# Mutations in a minibinder against ribosome-binding factor A

Target, ribosome-binding factor A from Ilumatobacteraceae: MARGRNSGGHRYPRSARVGETLREIIAEELVRIDDERLEFVTVTGIDVDNELNRAHVYFDSLAGEEGDDEIIEALNDHRTRLQSSIGKQIRAKKTPILDFQADIALRSAERIDDILREDRQRRSES

Starting minibinder, 70 residues: SAEAALLDWFRRHLATWPSFAKRYTRKLVRKYRREPTAQARRNIEILMEFLKENPQFEKYYRMAESALNQ

In silico complex, binder last:
Amino acid sequence: MARGRNSGGHRYPRSARVGETLREIIAEELVRIDDERLEFVTVTGIDVDNELNRAHVYFDSLAGEEGDDEIIEALNDHRTRLQSSIGKQIRAKKTPILDFQADIALRSAERIDDILREDRQRRSES
Amino acid sequence: SAEAALLDWFRRHLATWPSFAKRYTRKLVRKYRREPTAQARRNIEILMEFLKENPQFEKYYRMAESALNQ
């Protein structure tokens, strides 16, 4: 099939490419923000609507659910900075509004994995 | 332990994201240089344990190692 199309630009589905780009931009800018509430916070996923009006940014942290409210407050305090960084880098006509939320599904999966790991360790100890 | 939790956090979140590992290493090194506390040093050592596990992060390991050995 199409094997000779490397000389042109690449065309990806807009939402999939934009989502990955936004995740990278947000994650990199989070590292630059000097806010202790955000020191061990990572972006674990992002859902961008087709119109680039809103992006749902999922995070996790070392603190887990106990830290969620404080982290959401911190992220909202820096929302304009994060949105400005996106606008500068993607050169789109508009920048999506960022909506921050904890990645509850990821935590549920990780908690199950931790329980299974601890159970295996206990069984292997004499 | 807090150290095991931090190492696990690095493993869960940094392995698939080379630019984040680079920038996070630089952030921790910068914080250590400003305020060389025992905790800041220990956080870098734990990050280095993670970086060592992933050959793609060799240069970030060396960056962190160099900072601790100054």

The site on the target combined hydrophobic residues (A27, V31, F40 and L62), a strand running from V41 to T44, and many acidic side chains, interspersed with the basic R23 and R32. The binder's first helix lay against target F40, T42 and L62, and its second helix ran past target E28, V31 and E39.

All structures and binding outcomes here were computed, and none was measured. Each variant was compared with the baseline, the best design up to that point. Residues belong to the binder unless marked as the target's.

## W17->R

Under W17->R, the predicted affinity did not move appreciably, and the starting design remained the baseline. The loop tryptophan had rested against target R23 and E24, whereas arginine only brought a like charge near target R23. The tryptophan's contacts therefore seemed to contribute little.

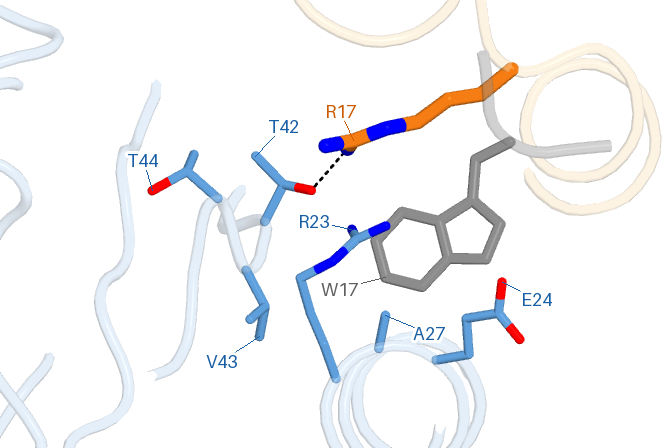
W17->R, with the old side chain in gray, the new one in orange, and target residues including R23 and E24 in blue. These views use one predicted model apiece and draw its polar contacts as dashes; a bond that most other predictions lack is treated as absent in the text.

## R23->Y

The predicted effect of R23->Y on affinity was strongly beneficial, and this variant became the baseline. In helix 2, arginine had paired with target E28 but sat near the positive target R32. Tyrosine lay across target A27, E28 and V31 and hydrogen-bonded to target E24, while R26 took over the salt bridge to target E28. The ring probably covered the nonpolar face of this target helix better, without costing the interface its charge pair.

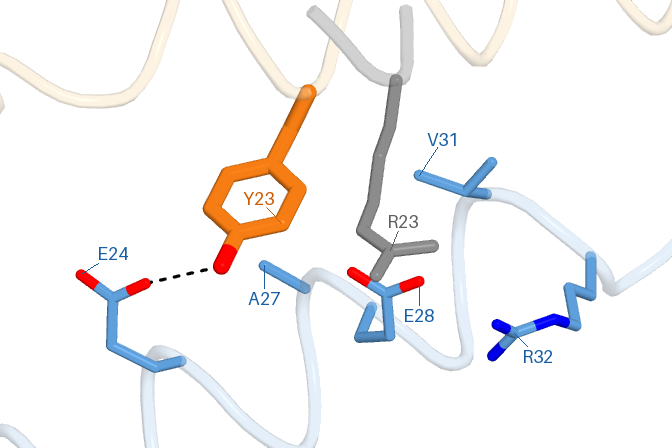
R23->Y beside target E24, A27, E28, V31 and R32.

## L6->E

L6->E greatly destabilized the modelled complex and was discarded. Leucine in helix 1 had contacted target F40 and L62, but glutamate reached only the latter. A carboxylate is costly to remove from water, which likely made it a poor partner for this hydrophobic patch.

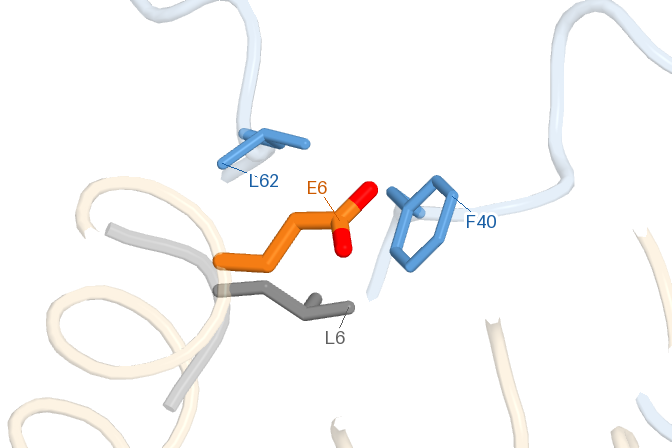
L6->E beside target F40 and L62.

## R26->E

Built from the R23->Y baseline, the R26->E variant was predicted to be a much weaker binder and was dropped. Position 26 in helix 2 lost its salt bridge to target E28, and glutamate only grazed target V31. Losing that pair apparently outweighed any relief of repulsion from target R32.

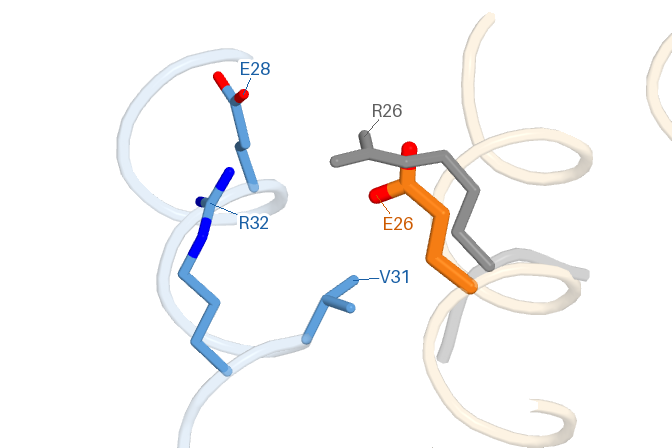
R26->E with target E28, V31 and R32.

## L28->V

Under L28->V, the computed affinity moved downward, so leucine stayed. It had reached from helix 2 to target F40, whereas valine made no lasting contact with the target. Both are hydrophobic, which suggested that side-chain length mattered here.

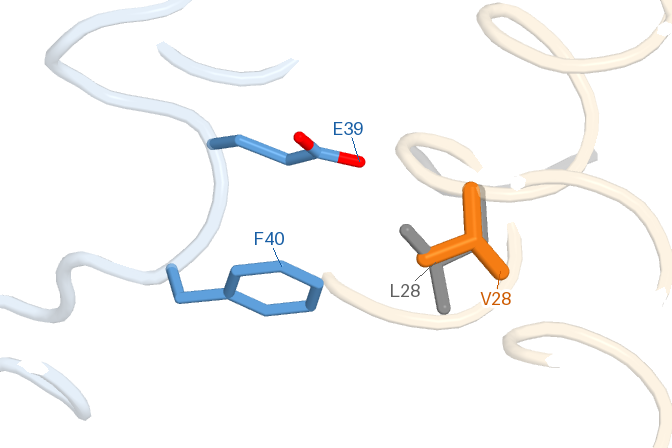
L28->V near target E39 and F40.

## R26->H

The expected effect of R26->H on affinity was strongly detrimental, and arginine was retained. Histidine, shorter and mostly neutral, formed no salt bridge to target E28 and only brushed target V31. Removing the charge pair thus appeared costly even without a reversal of charge.

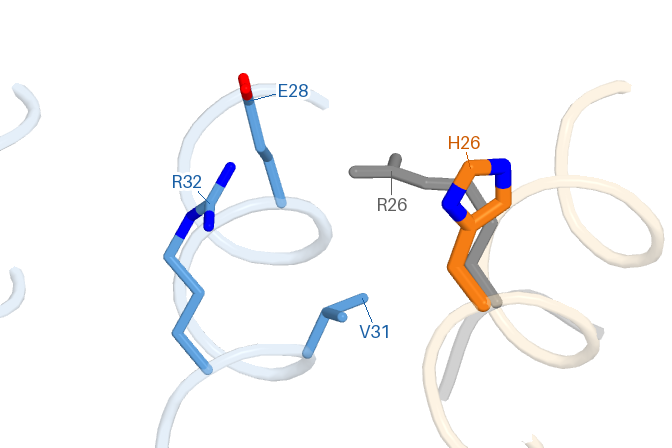
R26->H with target E28, V31 and R32.

## Y24->Q

Y24->Q stabilized the modelled complex and was carried forward. Tyrosine in helix 2 had leaned on target F40 and hydrogen-bonded to the backbone of target E39 and V41. Glutamine kept only the bond to target E39, so the local contacts did not explain the gain. The smaller residue may have let its neighbours settle differently, as W17 shifted toward target T44 and L106 and R26 met target V31.

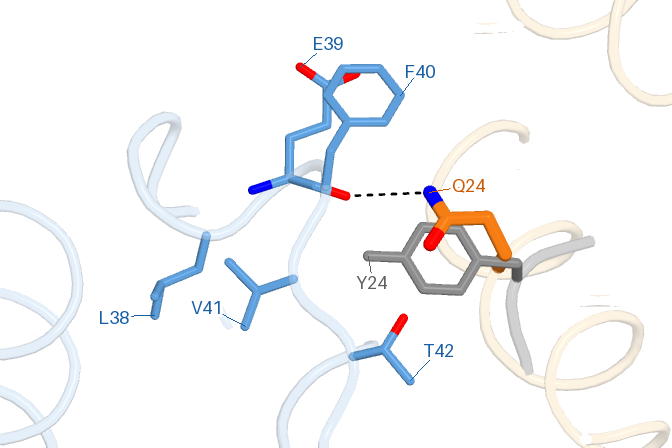
Y24->Q alongside target L38, E39, F40, V41 and T42.

## F10->W and R30->H

The variant combining F10->W and R30->H was predicted to be neither stronger nor weaker than the new baseline and was not adopted. In helix 1, tryptophan made less contact with target F40 than phenylalanine had. In helix 2, histidine replaced a salt bridge to target D34 with a hydrogen bond, lost a bond to the backbone of target R32, and gained contact with target V31. The two mutations' effects could not be separated.

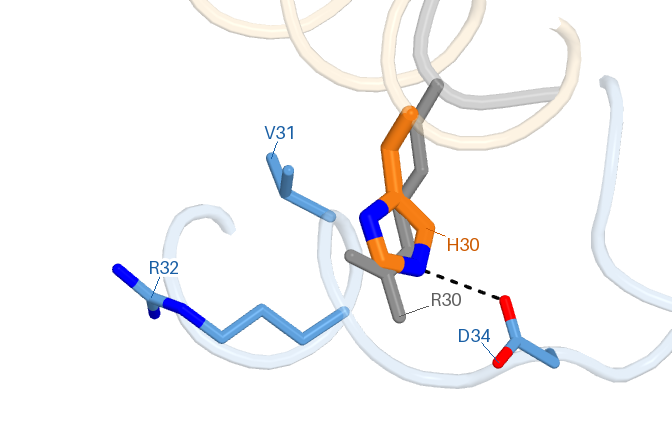
R30->H with target V31, R32 and D34.

## K31->R

Under K31->R, the predicted affinity stayed about level, and lysine was kept. Lysine in helix 2 already formed a salt bridge with target E36, and arginine paired with target E39 as well. The extra pairing seemed to add little, as is common where water competes for charged groups.

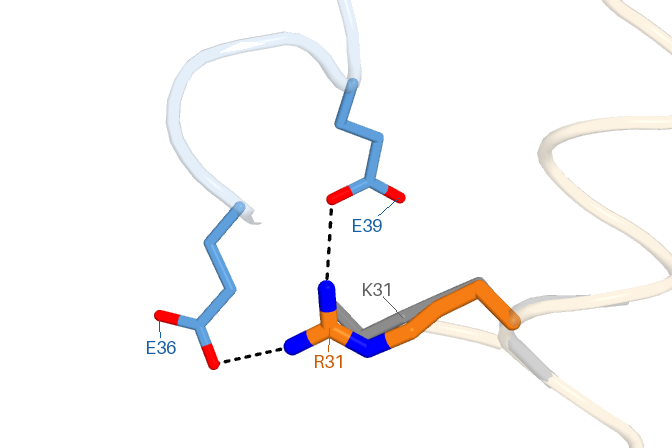
K31->R with target E36 and E39.

## E35->G

The computed effect of E35->G on affinity was detrimental, and the baseline stood. Glycine removed a negative charge close to target E36, but the salt bridge between K31 and that residue also disappeared. Added flexibility in the loop after helix 2 may have cost more than the repulsion did.

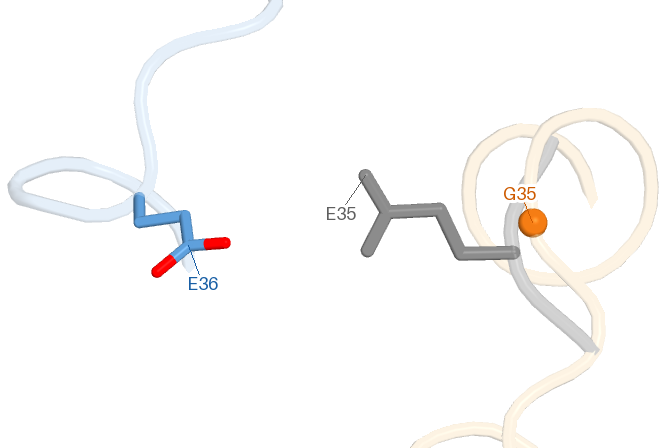
E35->G near target E36.

## L6->M and F20->L

Together, L6->M and F20->L destabilized the modelled complex, and neither was kept. Methionine preserved the contacts with target F40 and L62, and leucine in helix 2 met target T42 more fully than F20 had. Elsewhere, R12 lost its salt bridge to target E110 and H13 its hydrogen bond to target T42. The decline could not be assigned to either mutation alone.

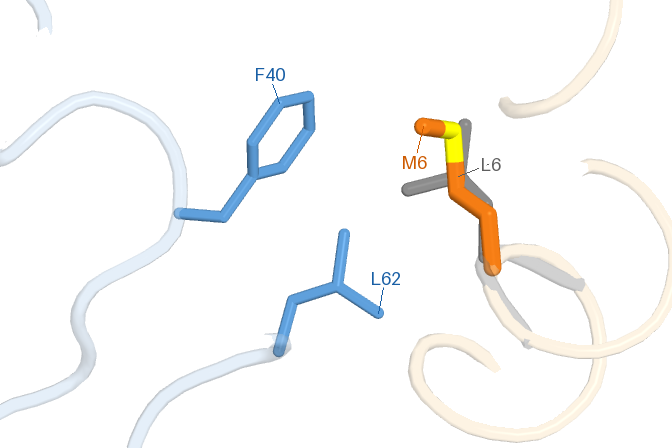
L6->M beside target F40 and L62.

## L6->F and K27->T

The variant carrying L6->F and K27->T was expected to bind about as well as the baseline, which was retained. Phenylalanine still covered target F40 and L62, consistent with a preference for hydrophobic residues at position 6, although F10 lost contact with target F40. Threonine in helix 2 stayed against target E39 but gave up lysine's contact with target V31 and its hydrogen bond to the backbone of target L38.

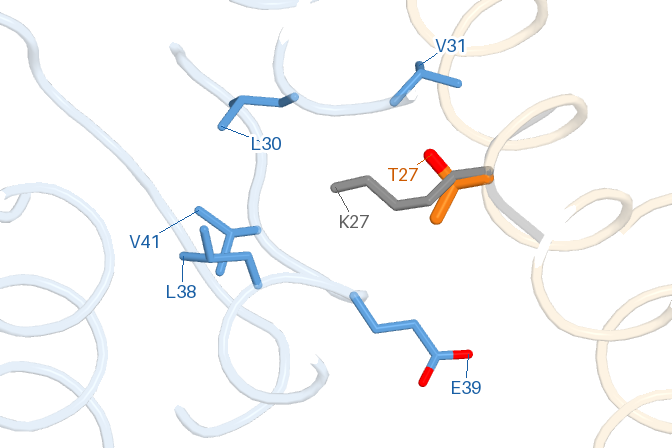
K27->T in the double variant, with target V31, L38 and E39.

## K27->T

Under K27->T alone, the predicted affinity was again essentially unchanged, and lysine remained. The same contacts with target V31 and L38 were lost, while K31 came to rest on target E39 and N43 on target F40. The long reach of K27 appeared either dispensable or readily compensated.

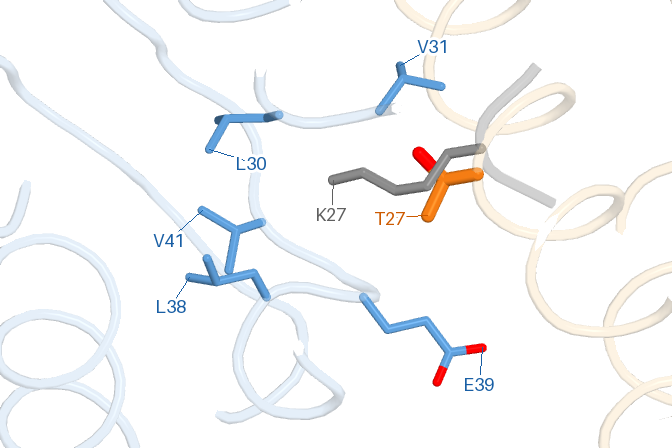
K27->T alone, with target V31, L38 and E39.

## R26->W

The predicted effect of R26->W on affinity was detrimental, and the mutation was set aside. Tryptophan maintained contact with target V31 but could not form the salt bridge to target E28. That remaining contact may explain why the penalty was milder than for glutamate or histidine, although those were made on an earlier baseline.

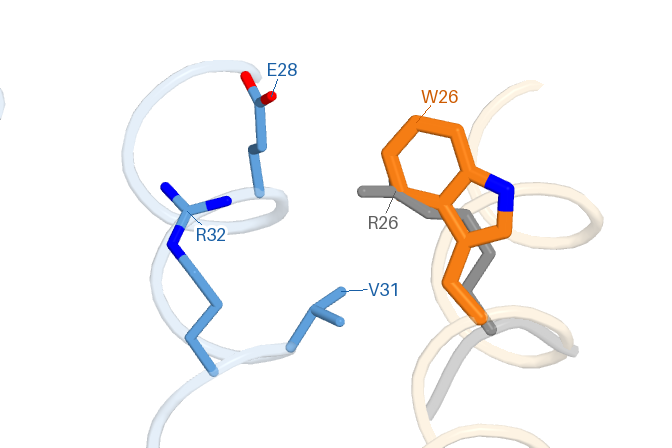
R26->W with target E28, V31 and R32.

## R34->H

R34->H destabilized the modelled complex and was not retained. Arginine at the end of helix 2 had lain against target D34 and formed a salt bridge with it, whereas histidine scarcely reached it. This acidic target loop appeared to favor a long, positively charged partner at position 34.

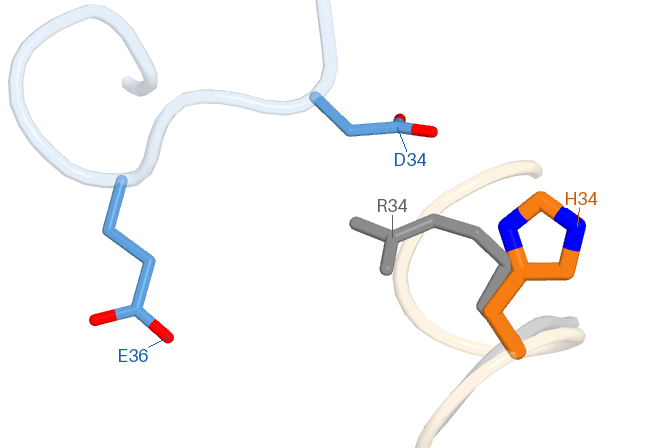
R34->H near target D34 and E36.

## F20->N

The F20->N variant was predicted to be the weaker binder, so phenylalanine stayed. Asparagine made closer contact with target T42, but H13 lost its hold on that residue and R12 no longer lay against target E110. The variant containing F20->L had disturbed the same helix 1 residues, suggesting that the aromatic ring helped to position them.

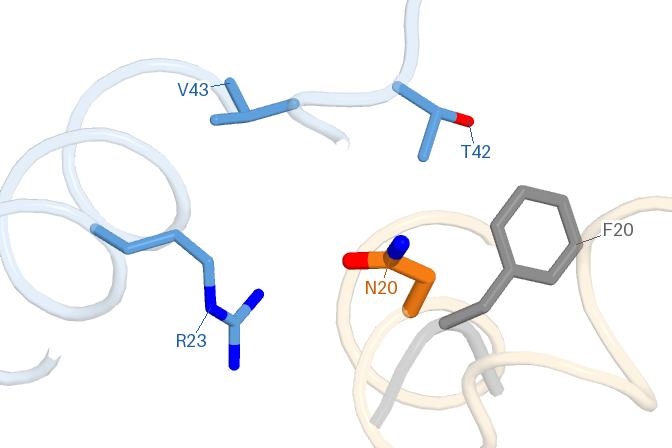
F20->N with target R23, T42 and V43.

## T16->R and W17->D

Under T16->R and W17->D together, the predicted affinity moved upward, and both entered the baseline. Threonine at the end of helix 1 had made no persistent target contact. Arginine there took over tryptophan's contacts with target T44 and L106, although it lay near the positive target R23, with which the new aspartate formed a salt bridge. W9 also regained its contact with target T42 and its hydrogen bond to target D60. The mutations looked complementary, but neither was tested alone.

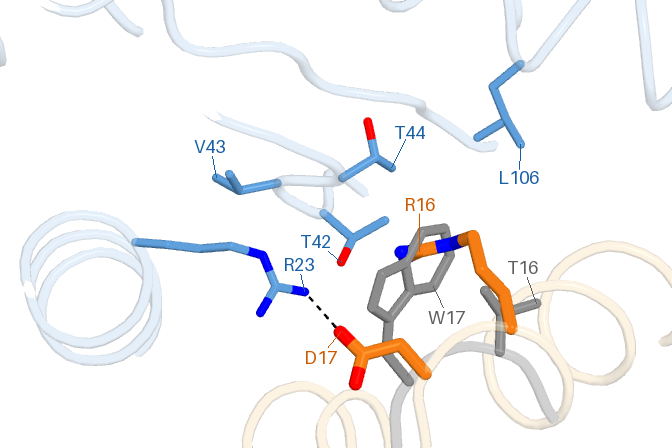
T16->R and W17->D with target R23, T42, T44 and L106.

## R11->W

No appreciable effect on affinity was expected from R11->W, and it was not adopted. Neither side chain at this helix 1 position engaged the target steadily, which probably explained the tolerance of so large a chemical change.

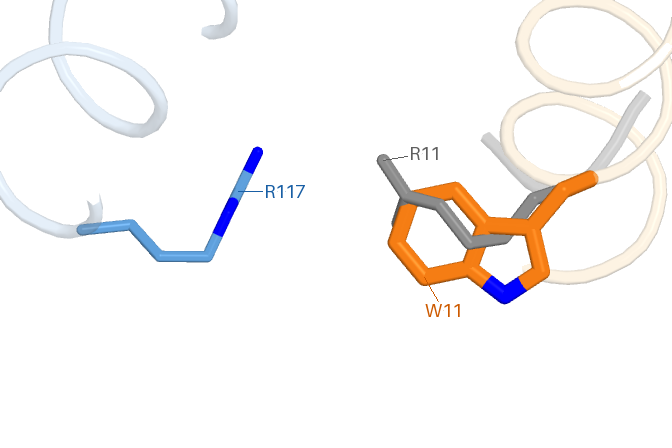
R11->W shown with target R117.

## L28->N

L28->N greatly destabilized the modelled complex, and leucine was retained. Its contact with target F40 gave way to glancing contacts with target E39 and F40, and W9 lost its hydrogen bond to target D60. Together with the valine result, this suggested that position 28 needed both reach and nonpolar character.

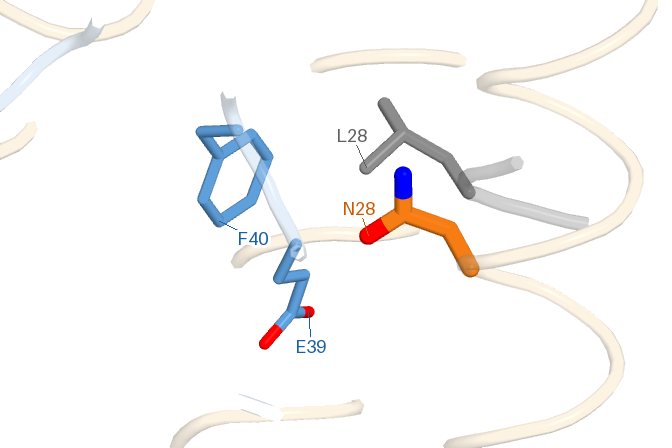
L28->N near target E39 and F40.

## The design with T16->R, W17->D, R23->Y and Y24->Q

The best design of the series carried these four mutations and was predicted to bind far better than the starting design, with a confidently modelled interface.

Final sequence: SAEAALLDWFRRHLARDPSFAKYQTRKLVRKYRREPTAQARRNIEILMEFLKENPQFEKYYRMAESALNQ

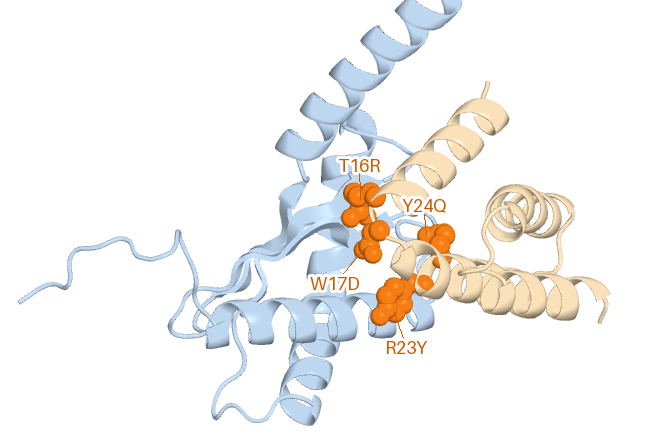
The whole final complex, with the target in pale blue, the binder in pale orange, and side chains that differ from the start as orange spheres.

The predictions favored hydrophobic cover for two patches on the target. L6, W9, F10 and L28 gathered around the patch formed by target F40 and L62, and an aromatic Y23 lay over target A27 and V31. Between these patches, glutamine was preferred to tyrosine at position 24, where it bonded to the target backbone, and F20 appeared to play a supporting role. H13 hydrogen-bonded to target D60 and R12 paired with target E110, although these two, like W9, were never varied.

Around that core, the predictions favored complementary charges: arginine at position 26 for target E28, arginine at position 34 for target D34, and aspartate at position 17 for target R23, the last in combination with R16. They disfavored charged or polar replacements for the leucines facing target F40, a shorter side chain at position 28, loss of R26, R34 or the F20 ring, and glycine at position 35. The changes tried at positions 11, 27 and 31 made little difference, and additional contacts alone did not reliably signal stronger predicted binding.